# Mutating a minibinder against a FliN-like flagellar switch protein

The starting design is an 89-residue minibinder that lays its third strand along a strand of its target, a flagellar motor switch protein from Campylobacterota containing a FliN-like C-terminal domain.

Target sequence: MKGETQAVHLEKMMQKHKLYPEYELALSPILVKKNALKKLASGDLFLLGLPSLEMILLEEGNISANVVLNESGNSSKVKIIHRNKSTMKQTDSKKYQIVKFSFGVLQSRKLEVGHKIEIAQLNLHEVKLLVDGKNIAKGSLVNVDEEIAVQIDEVT

Starting design: MITGISVSLDDGDIIISLRFDDGSVEVFRIIINEDSVEGRTSNVLRLRLFLGNFTLRFEFDRDSNRVRVRVDDNDDDEDIFRFEFDDDN

Folding the sequences together gives this model.
Amino acid sequence: MKGETQAVHLEKMMQKHKLYPEYELALSPILVKKNALKKLASGDLFLLGLPSLEMILLEEGNISANVVLNESGNSSKVKIIHRNKSTMKQTDSKKYQIVKFSFGVLQSRKLEVGHKIEIAQLNLHEVKLLVDGKNIAKGSLVNVDEEIAVQIDEVT
Amino acid sequence: MITGISVSLDDGDIIISLRFDDGSVEVFRIIINEDSVEGRTSNVLRLRLFLGNFTLRFEFDRDSNRVRVRVDDNDDDEDIFRFEFDDDN
């Protein structure tokens, strides 16, 4: 603390910001029928089969960690529950496509189990639907009974 | 403003049609995860949709591929209609 000028401190903060790895916060991808995606419209509801909000952190399309929403106080954070190194699901089926639900990008210095990452800058009511990297729609998370679903707000 | 609700099944997806008092019809789909063999003790999916003055109670039994939907008029305290689909509807 004593050994730093104000200019050195500022530069360190800028470099610290640039050195933080970026990750995409998303839901695990799901498999849906191509015909349903071709007919996708506002108001459509994706049933994810999730009893609770389970999310993943992606680094360049690969799963790096599993996270859950953290209720420590009223803060908007996710907590890393597993380190994970796996490839996103893929399909060769002519009948199905894989849909990714992205909440946006966040930064984290580390991926240790128990680490909590601030997500206050993300809006969990705004999720992008992507197929093969292309944004096809945006939707909102809804809690319907004891399950998580996504309702389509707009088709791109 | 919703004066009627109809439900149909299209290749395992549920289609909801809403009729309004001005004669217009809005249609939306309930799309399921086809790879949802998630570790659950029950293969029955239940959900509740609030659609203006109506509530849809949906139940999808994946073992039998059966869909059951009940529509309640929230202002009337009575079920408006109830129907069931089997696989291959």

Binder Arg29 and Ile31 pair backbone to backbone with target Leu45 and Leu47. Nearby binder acids reach target Lys33, Lys39 and Lys89, while the fourth strand meets target Val144 and Asp145.

All structures and effects here come from computational prediction, and none is measured. Each design is compared with the parent, the best design so far. Mutations always refer to the binder.

## I31L/I32T/L47V

Ile31 rests against target Val32, Ala36 and Phe46, Ile32 grazes the target, and binder Leu47 meets target Leu47 and Val144. What do these modest substitutions do?

They are expected to reduce affinity, and the parent stays. No reliable binding mode emerges. The hydrophobic fit may depend on side-chain shape, though no single mutation can be blamed.

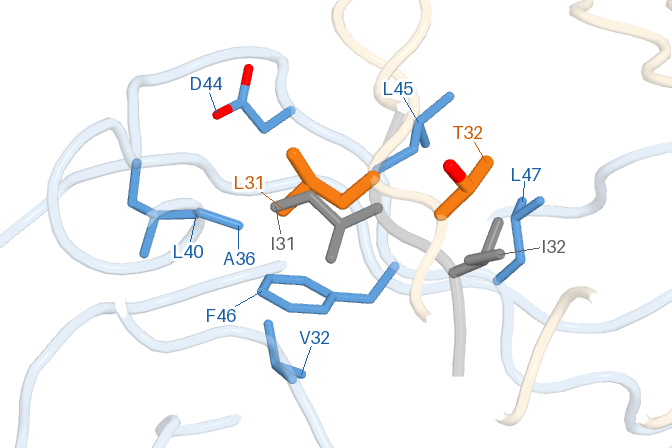
I31L and I32T near target Val32, Ala36, Phe46 and Leu47, with old side chains gray, new ones orange and target residues blue. Only one of the repeated predictions is pictured each time, with dashes for its possible hydrogen bonds; the text counts only contacts that most of the models share.

## I16Y

Ile16, on the second strand, has no steady contact with the target. Does a tyrosine here matter?

A large enhancement of affinity is expected, and this design becomes the parent. Tyr16 makes no steady contact either, but binder Asp11 and Asp13 gain salt bridges to target Lys95 and Lys33, while some contacts with target Leu31 and Val32 disappear. The effect seems indirect, perhaps a change in how the binder's sheet sits.

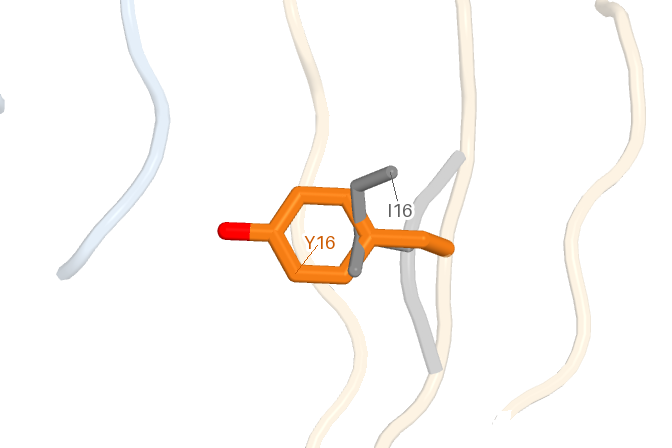
I16Y, with no target residue close enough to be drawn.

## D10E/R29L/E34W

Asp10 forms a salt bridge with target Lys39. Arg29 lies against that same lysine and Asp44, and Glu34 brushes target Lys33 and Tyr96. How does the trio fare?

Affinity is expected to fall sharply, so the parent is kept. Glu10 retains its bridge and Leu29 its backbone bonds, but Trp34 finds no steady partner. Binder Asp11 loses target Lys95, and Asn33 loses a hydrogen bond to target Leu48. Those losses may outweigh the relief of removing a positive charge beside Lys39.

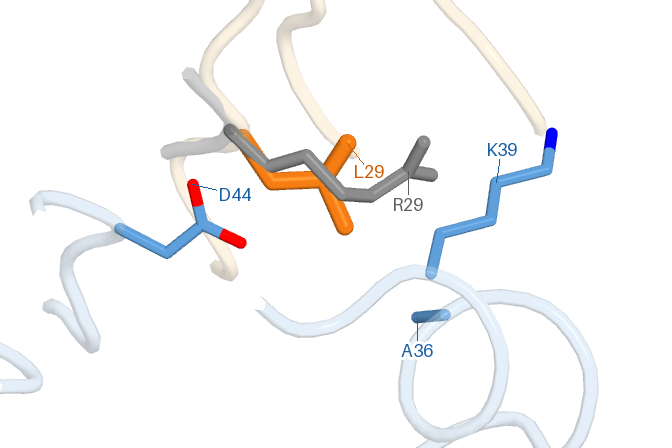
R29L beside target Ala36, Lys39 and Asp44.

## D10R/E34D/S36E

Asp10 pairs with target Lys39, Glu34 has only glancing contacts, and Ser36 skims target Leu47 to Gly49. What follows from rearranging the charges?

The design is expected to reduce affinity greatly and is dropped. Its placement on the target is uncertain. Arg10 would plausibly turn attraction to Lys39 into repulsion, although the other mutations may contribute.

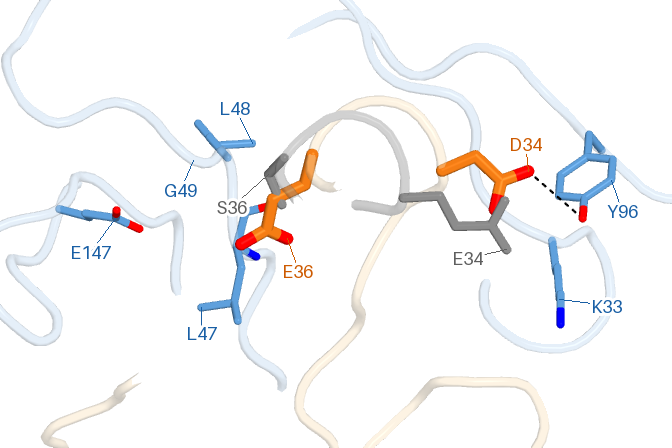
S36E and E34D near target Lys33, Leu47, Leu48, Gly49 and Tyr96.

## R29H/I30M/N33Y

Arg29 pairs with target Leu45, and binder Ile30 leans on target Leu47. Asn33 touches target Ile30 and hydrogen-bonds to the backbone of Leu47 and Leu48. How does this stretch respond?

A steep reduction in affinity is expected, leaving the parent in place. Without a trustworthy complex the cause is unclear, but two rings and a longer side chain may crowd the paired strands.

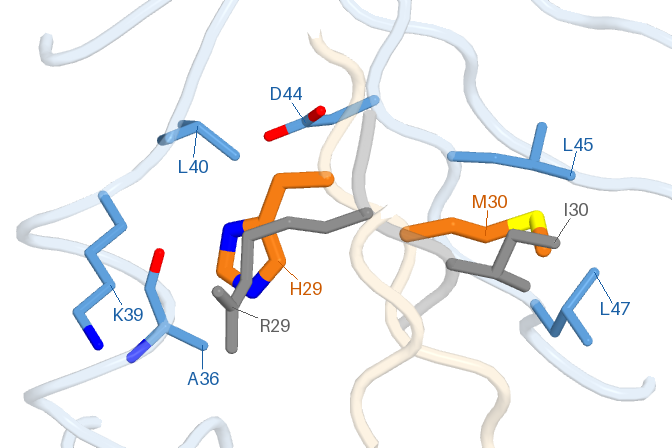
R29H and I30M, laid onto the parent's pose, near target Ala36, Lys39, Asp44, Leu45 and Leu47.

## I32V/N33T/D35E

In the loop after the third strand, Ile32 grazes target Leu47, Asn33 bonds to the target backbone, and Asp35 bridges to target Lys89. What is the effect of these three swaps?

Together they are expected to enhance affinity greatly, and all are carried forward. Val32 remains peripheral, and Thr33 touches target Ile30 and bonds to the Leu47 backbone. Glu35 keeps Lys89 while adding contact with target Ile30 and a hydrogen bond to the Leu31 backbone. Binder Ser36 also settles against target Leu47. Glutamate's extra reach may help, but it is not tested alone.

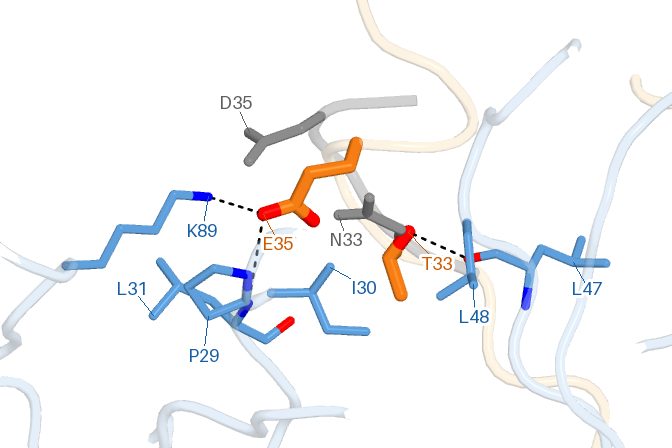
N33T and D35E among target Ile30, Leu31, Leu47, Leu48 and Lys89.

## E35P/S36G/R48K

Glu35 engages target Ile30, Leu31 and Lys89, Ser36 touches target Leu47, and Arg48 bridges to target Asp145. Where do these replacements lead?

Expected affinity drops far below that of the parent, which stays. No dependable arrangement is found. Proline cannot form Glu35's salt bridge and glycine may loosen the loop, while lysine at least preserves the charge at 48.

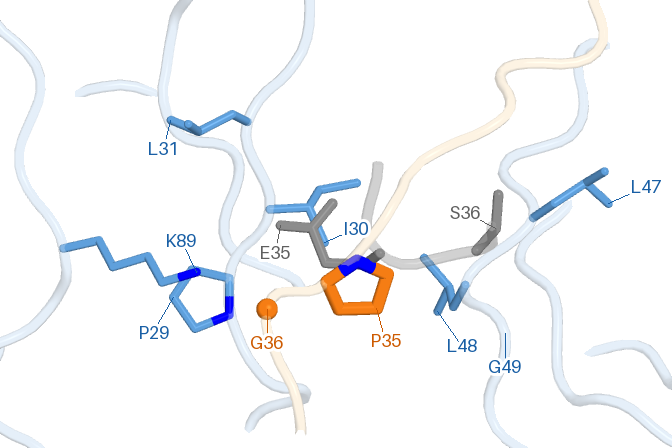
E35P and S36G near target Ile30, Leu31, Leu47 and Lys89.

## G39R

Gly39 sits in a loop with no steady target contact. What happens when it gains a long, charged side chain?

This mutation is expected to reduce affinity severely and is not kept. The binder cannot be placed with confidence, and contacts offer no explanation. The loop may need glycine's small size or backbone freedom.

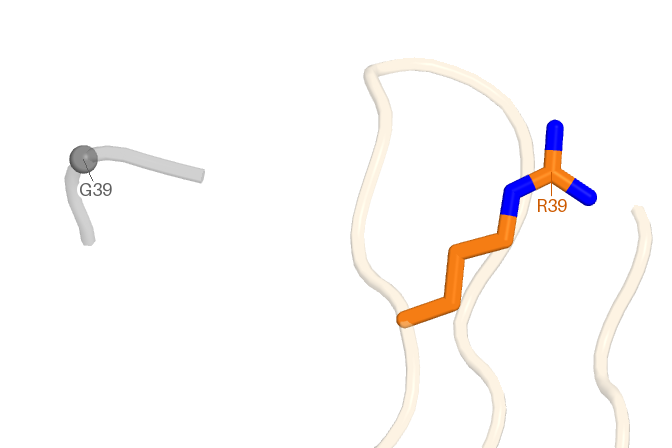
G39R, laid onto the parent's pose, with no target residue close enough to be drawn.

## D11M/F28M/L49R

Asp11 contacts target Lys33 and bridges to Lys95. Phe28 covers target Gly43, and Leu49 touches target Leu45 and Val144. How does this combination compare?

Reduced affinity is expected, so the parent stands. Met28 still covers Gly43, but Met11 cannot bridge to Lys95, and Arg49 trades Val144 for a hydrogen bond to target Gln151. That bond probably does not repay the lost charge pair and hydrophobic contact.

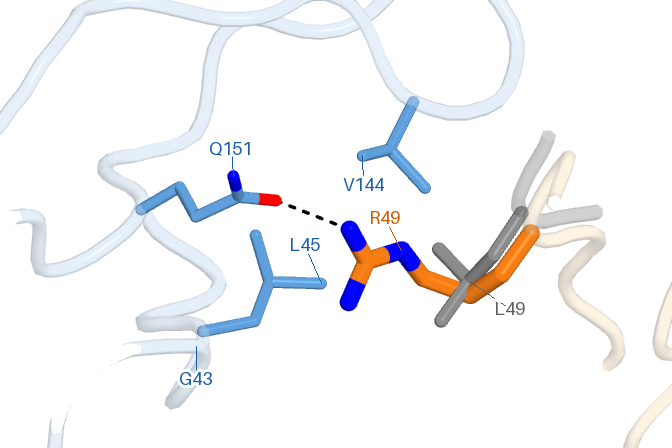
L49R with target Gly43, Leu45, Val144 and Gln151.

## R29E/E35D/R46Q

Arg29 lies against target Ala36 and Asp44, near Lys39. Glu35 reaches target Leu31 and Lys89, and Arg46 just brushes target Asp145. What does a more negative binder face do?

It is expected to reduce affinity substantially, and the design is set aside. The modelled complex is unreliable. Glu29 might suit Lys39 but repel Asp44, and the shorter Asp35 may give up glutamate's added contacts.

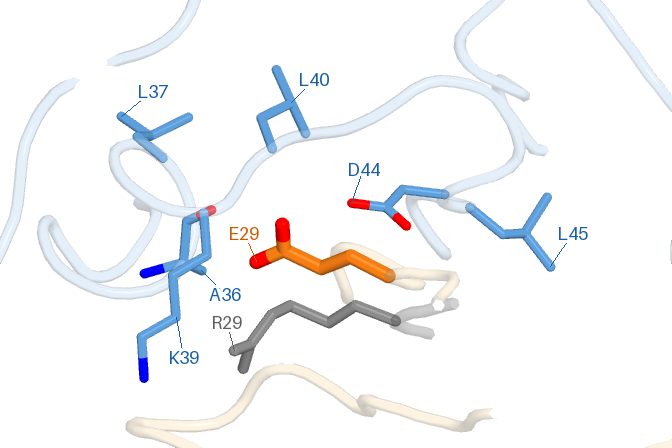
R29E, laid onto the parent's pose, near target Ala36, Lys39, Asp44 and Leu45.

## D11W

Asp11 bridges to target Lys95, touches Lys33 and bonds to it through the backbone. What does tryptophan do in its place?

The swap is expected to reduce affinity, and Asp11 stays. Trp11 keeps both interactions with Lys33 but loses the Lys95 bridge, as Met11 does. This single mutation suggests that the negative charge matters here.

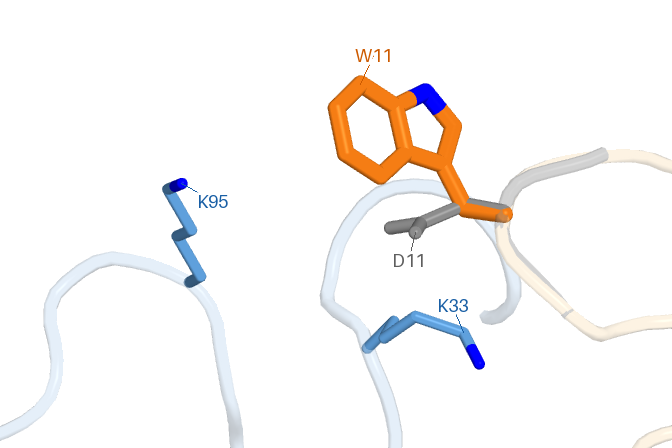
D11W beside target Lys33 and Lys95.

## R29A/L47H/R48H

Arg29 touches target Ala36 and Asp44, binder Leu47 meets target Leu47, and Arg48 bridges to target Asp145. What comes of an alanine and two histidines?

A large loss of affinity is expected, and the parent is retained. No credible pose results. Alanine offers less surface, while histidine is probably too polar for position 47 and too weakly charged for 48.

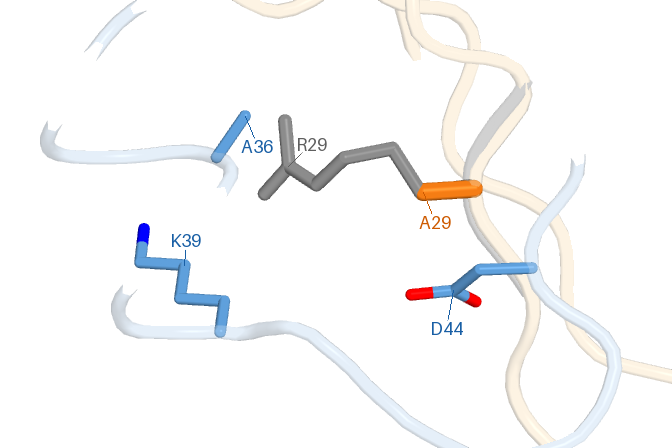
R29A, laid onto the parent's pose, near target Ala36, Lys39 and Asp44.

## G12D

Gly12, between binder Asp11 and Asp13, lightly touches target Lys33. What does a third acid bring?

It is expected to reduce affinity and is not adopted. Asp12 and Asp11 both bridge to Lys33, but Asp13 loses that lysine, and Asp11 loses its backbone bond and its bridge to target Lys95. The acids appear to compete for one partner, and replacing glycine may also reshape the turn.

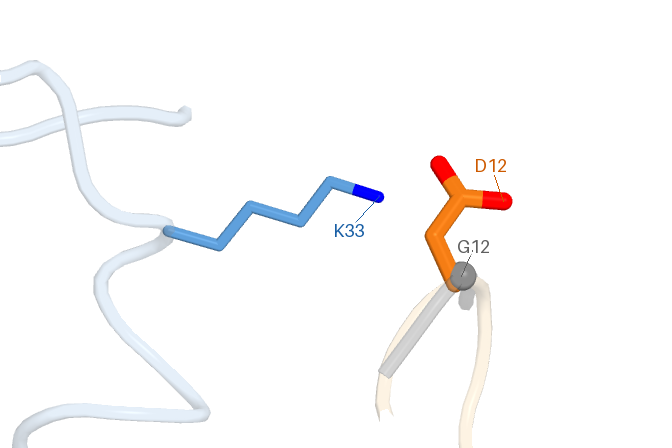
G12D beside target Lys33.

## E26R/E34P/R46T

Glu26 and Glu34 have no steady target contact in this parent, and Arg46 only grazes target Asp145. Does changing them make a difference?

The set is expected to enhance affinity and becomes the new parent. Pro34 nestles against target Leu31 and Tyr96, while Arg26 and Thr46 merely brush target Ser42 and Asp145. Proline's nonpolar ring and stiff backbone are a plausible source of the gain, though its share is not isolated.

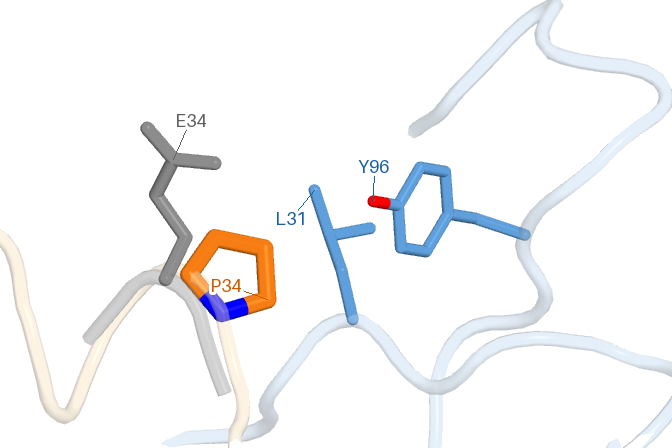
E34P with target Leu31 and Tyr96.

## T3V/G39R/N43D

Thr3, Gly39 and Asn43 all lack steady target contacts. How does Arg39 fare in this parent, with two other mutations?

Affinity is expected to decline, so the parent stays. Val3 and Asp43 gain no partners. Arg39 now bonds to the backbone of target Leu48 and touches Gly49 and Leu50, but binder Arg48 loses its bridge to target Asp145. Both designs containing Arg39 lose ground, which suggests that glycine suits this loop better.

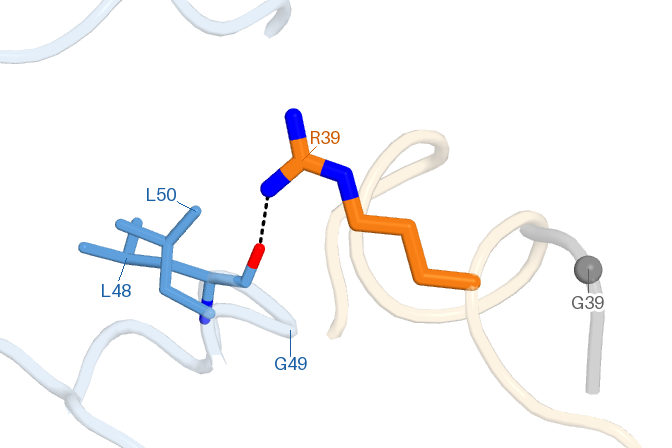
G39R near target Leu48, Gly49 and Leu50, with the parent laid onto the new pose.

## The resulting design

The best design overall carries I16Y/E26R/I32V/N33T/E34P/D35E/R46T. It has a confidently modelled interface and is expected to bind far more strongly than the starting design.

Its sequence: MITGISVSLDDGDIIYSLRFDDGSVRVFRIIVTPESVEGRTSNVLTLRLFLGNFTLRFEFDRDSNRVRVRVDDNDDDEDIFRFEFDDDN

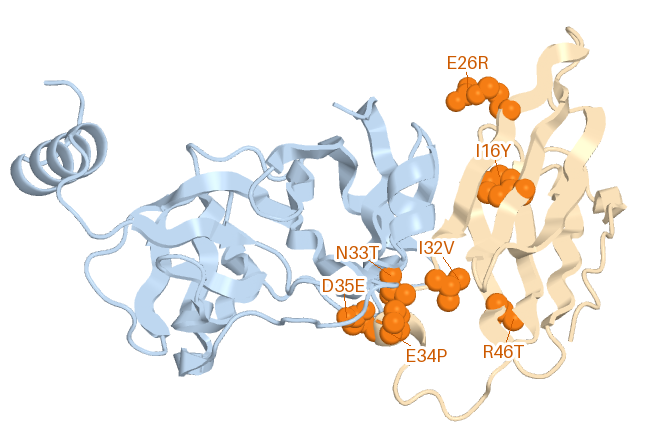
The whole complex, with the target pale blue, the binder pale orange and side chains that differ from the start as orange spheres.

## What this target wants

The predictions favor a binder strand paired with target Leu45 and Leu47 through positions 29 and 31. Around it, hydrophobic binder residues Phe28, Ile30, Ile31, Leu47 and Leu49 cover target Gly43, Ala36, Phe46, Leu47 and Val144. Every design replacing Arg29 fares much worse despite nearby target Lys39, although each also carries other mutations.

At the edges, the predictions favor complementary charges: binder Asp10, Asp11, Asp13 and Glu35 for target Lys39, Lys95, Lys33 and Lys89, and binder Arg40 and Arg48 for target Glu147 and Asp145. They also favor compact Thr33 and Pro34 against target Ile30, Leu31 and Tyr96, and Tyr16 away from the interface.

They disfavor removing the charge at 11, adding an acid at 12 and placing arginine at 39. Less certainly, they disfavor polar replacements at 47 and 49. New contacts are not expected to help when they displace useful ones.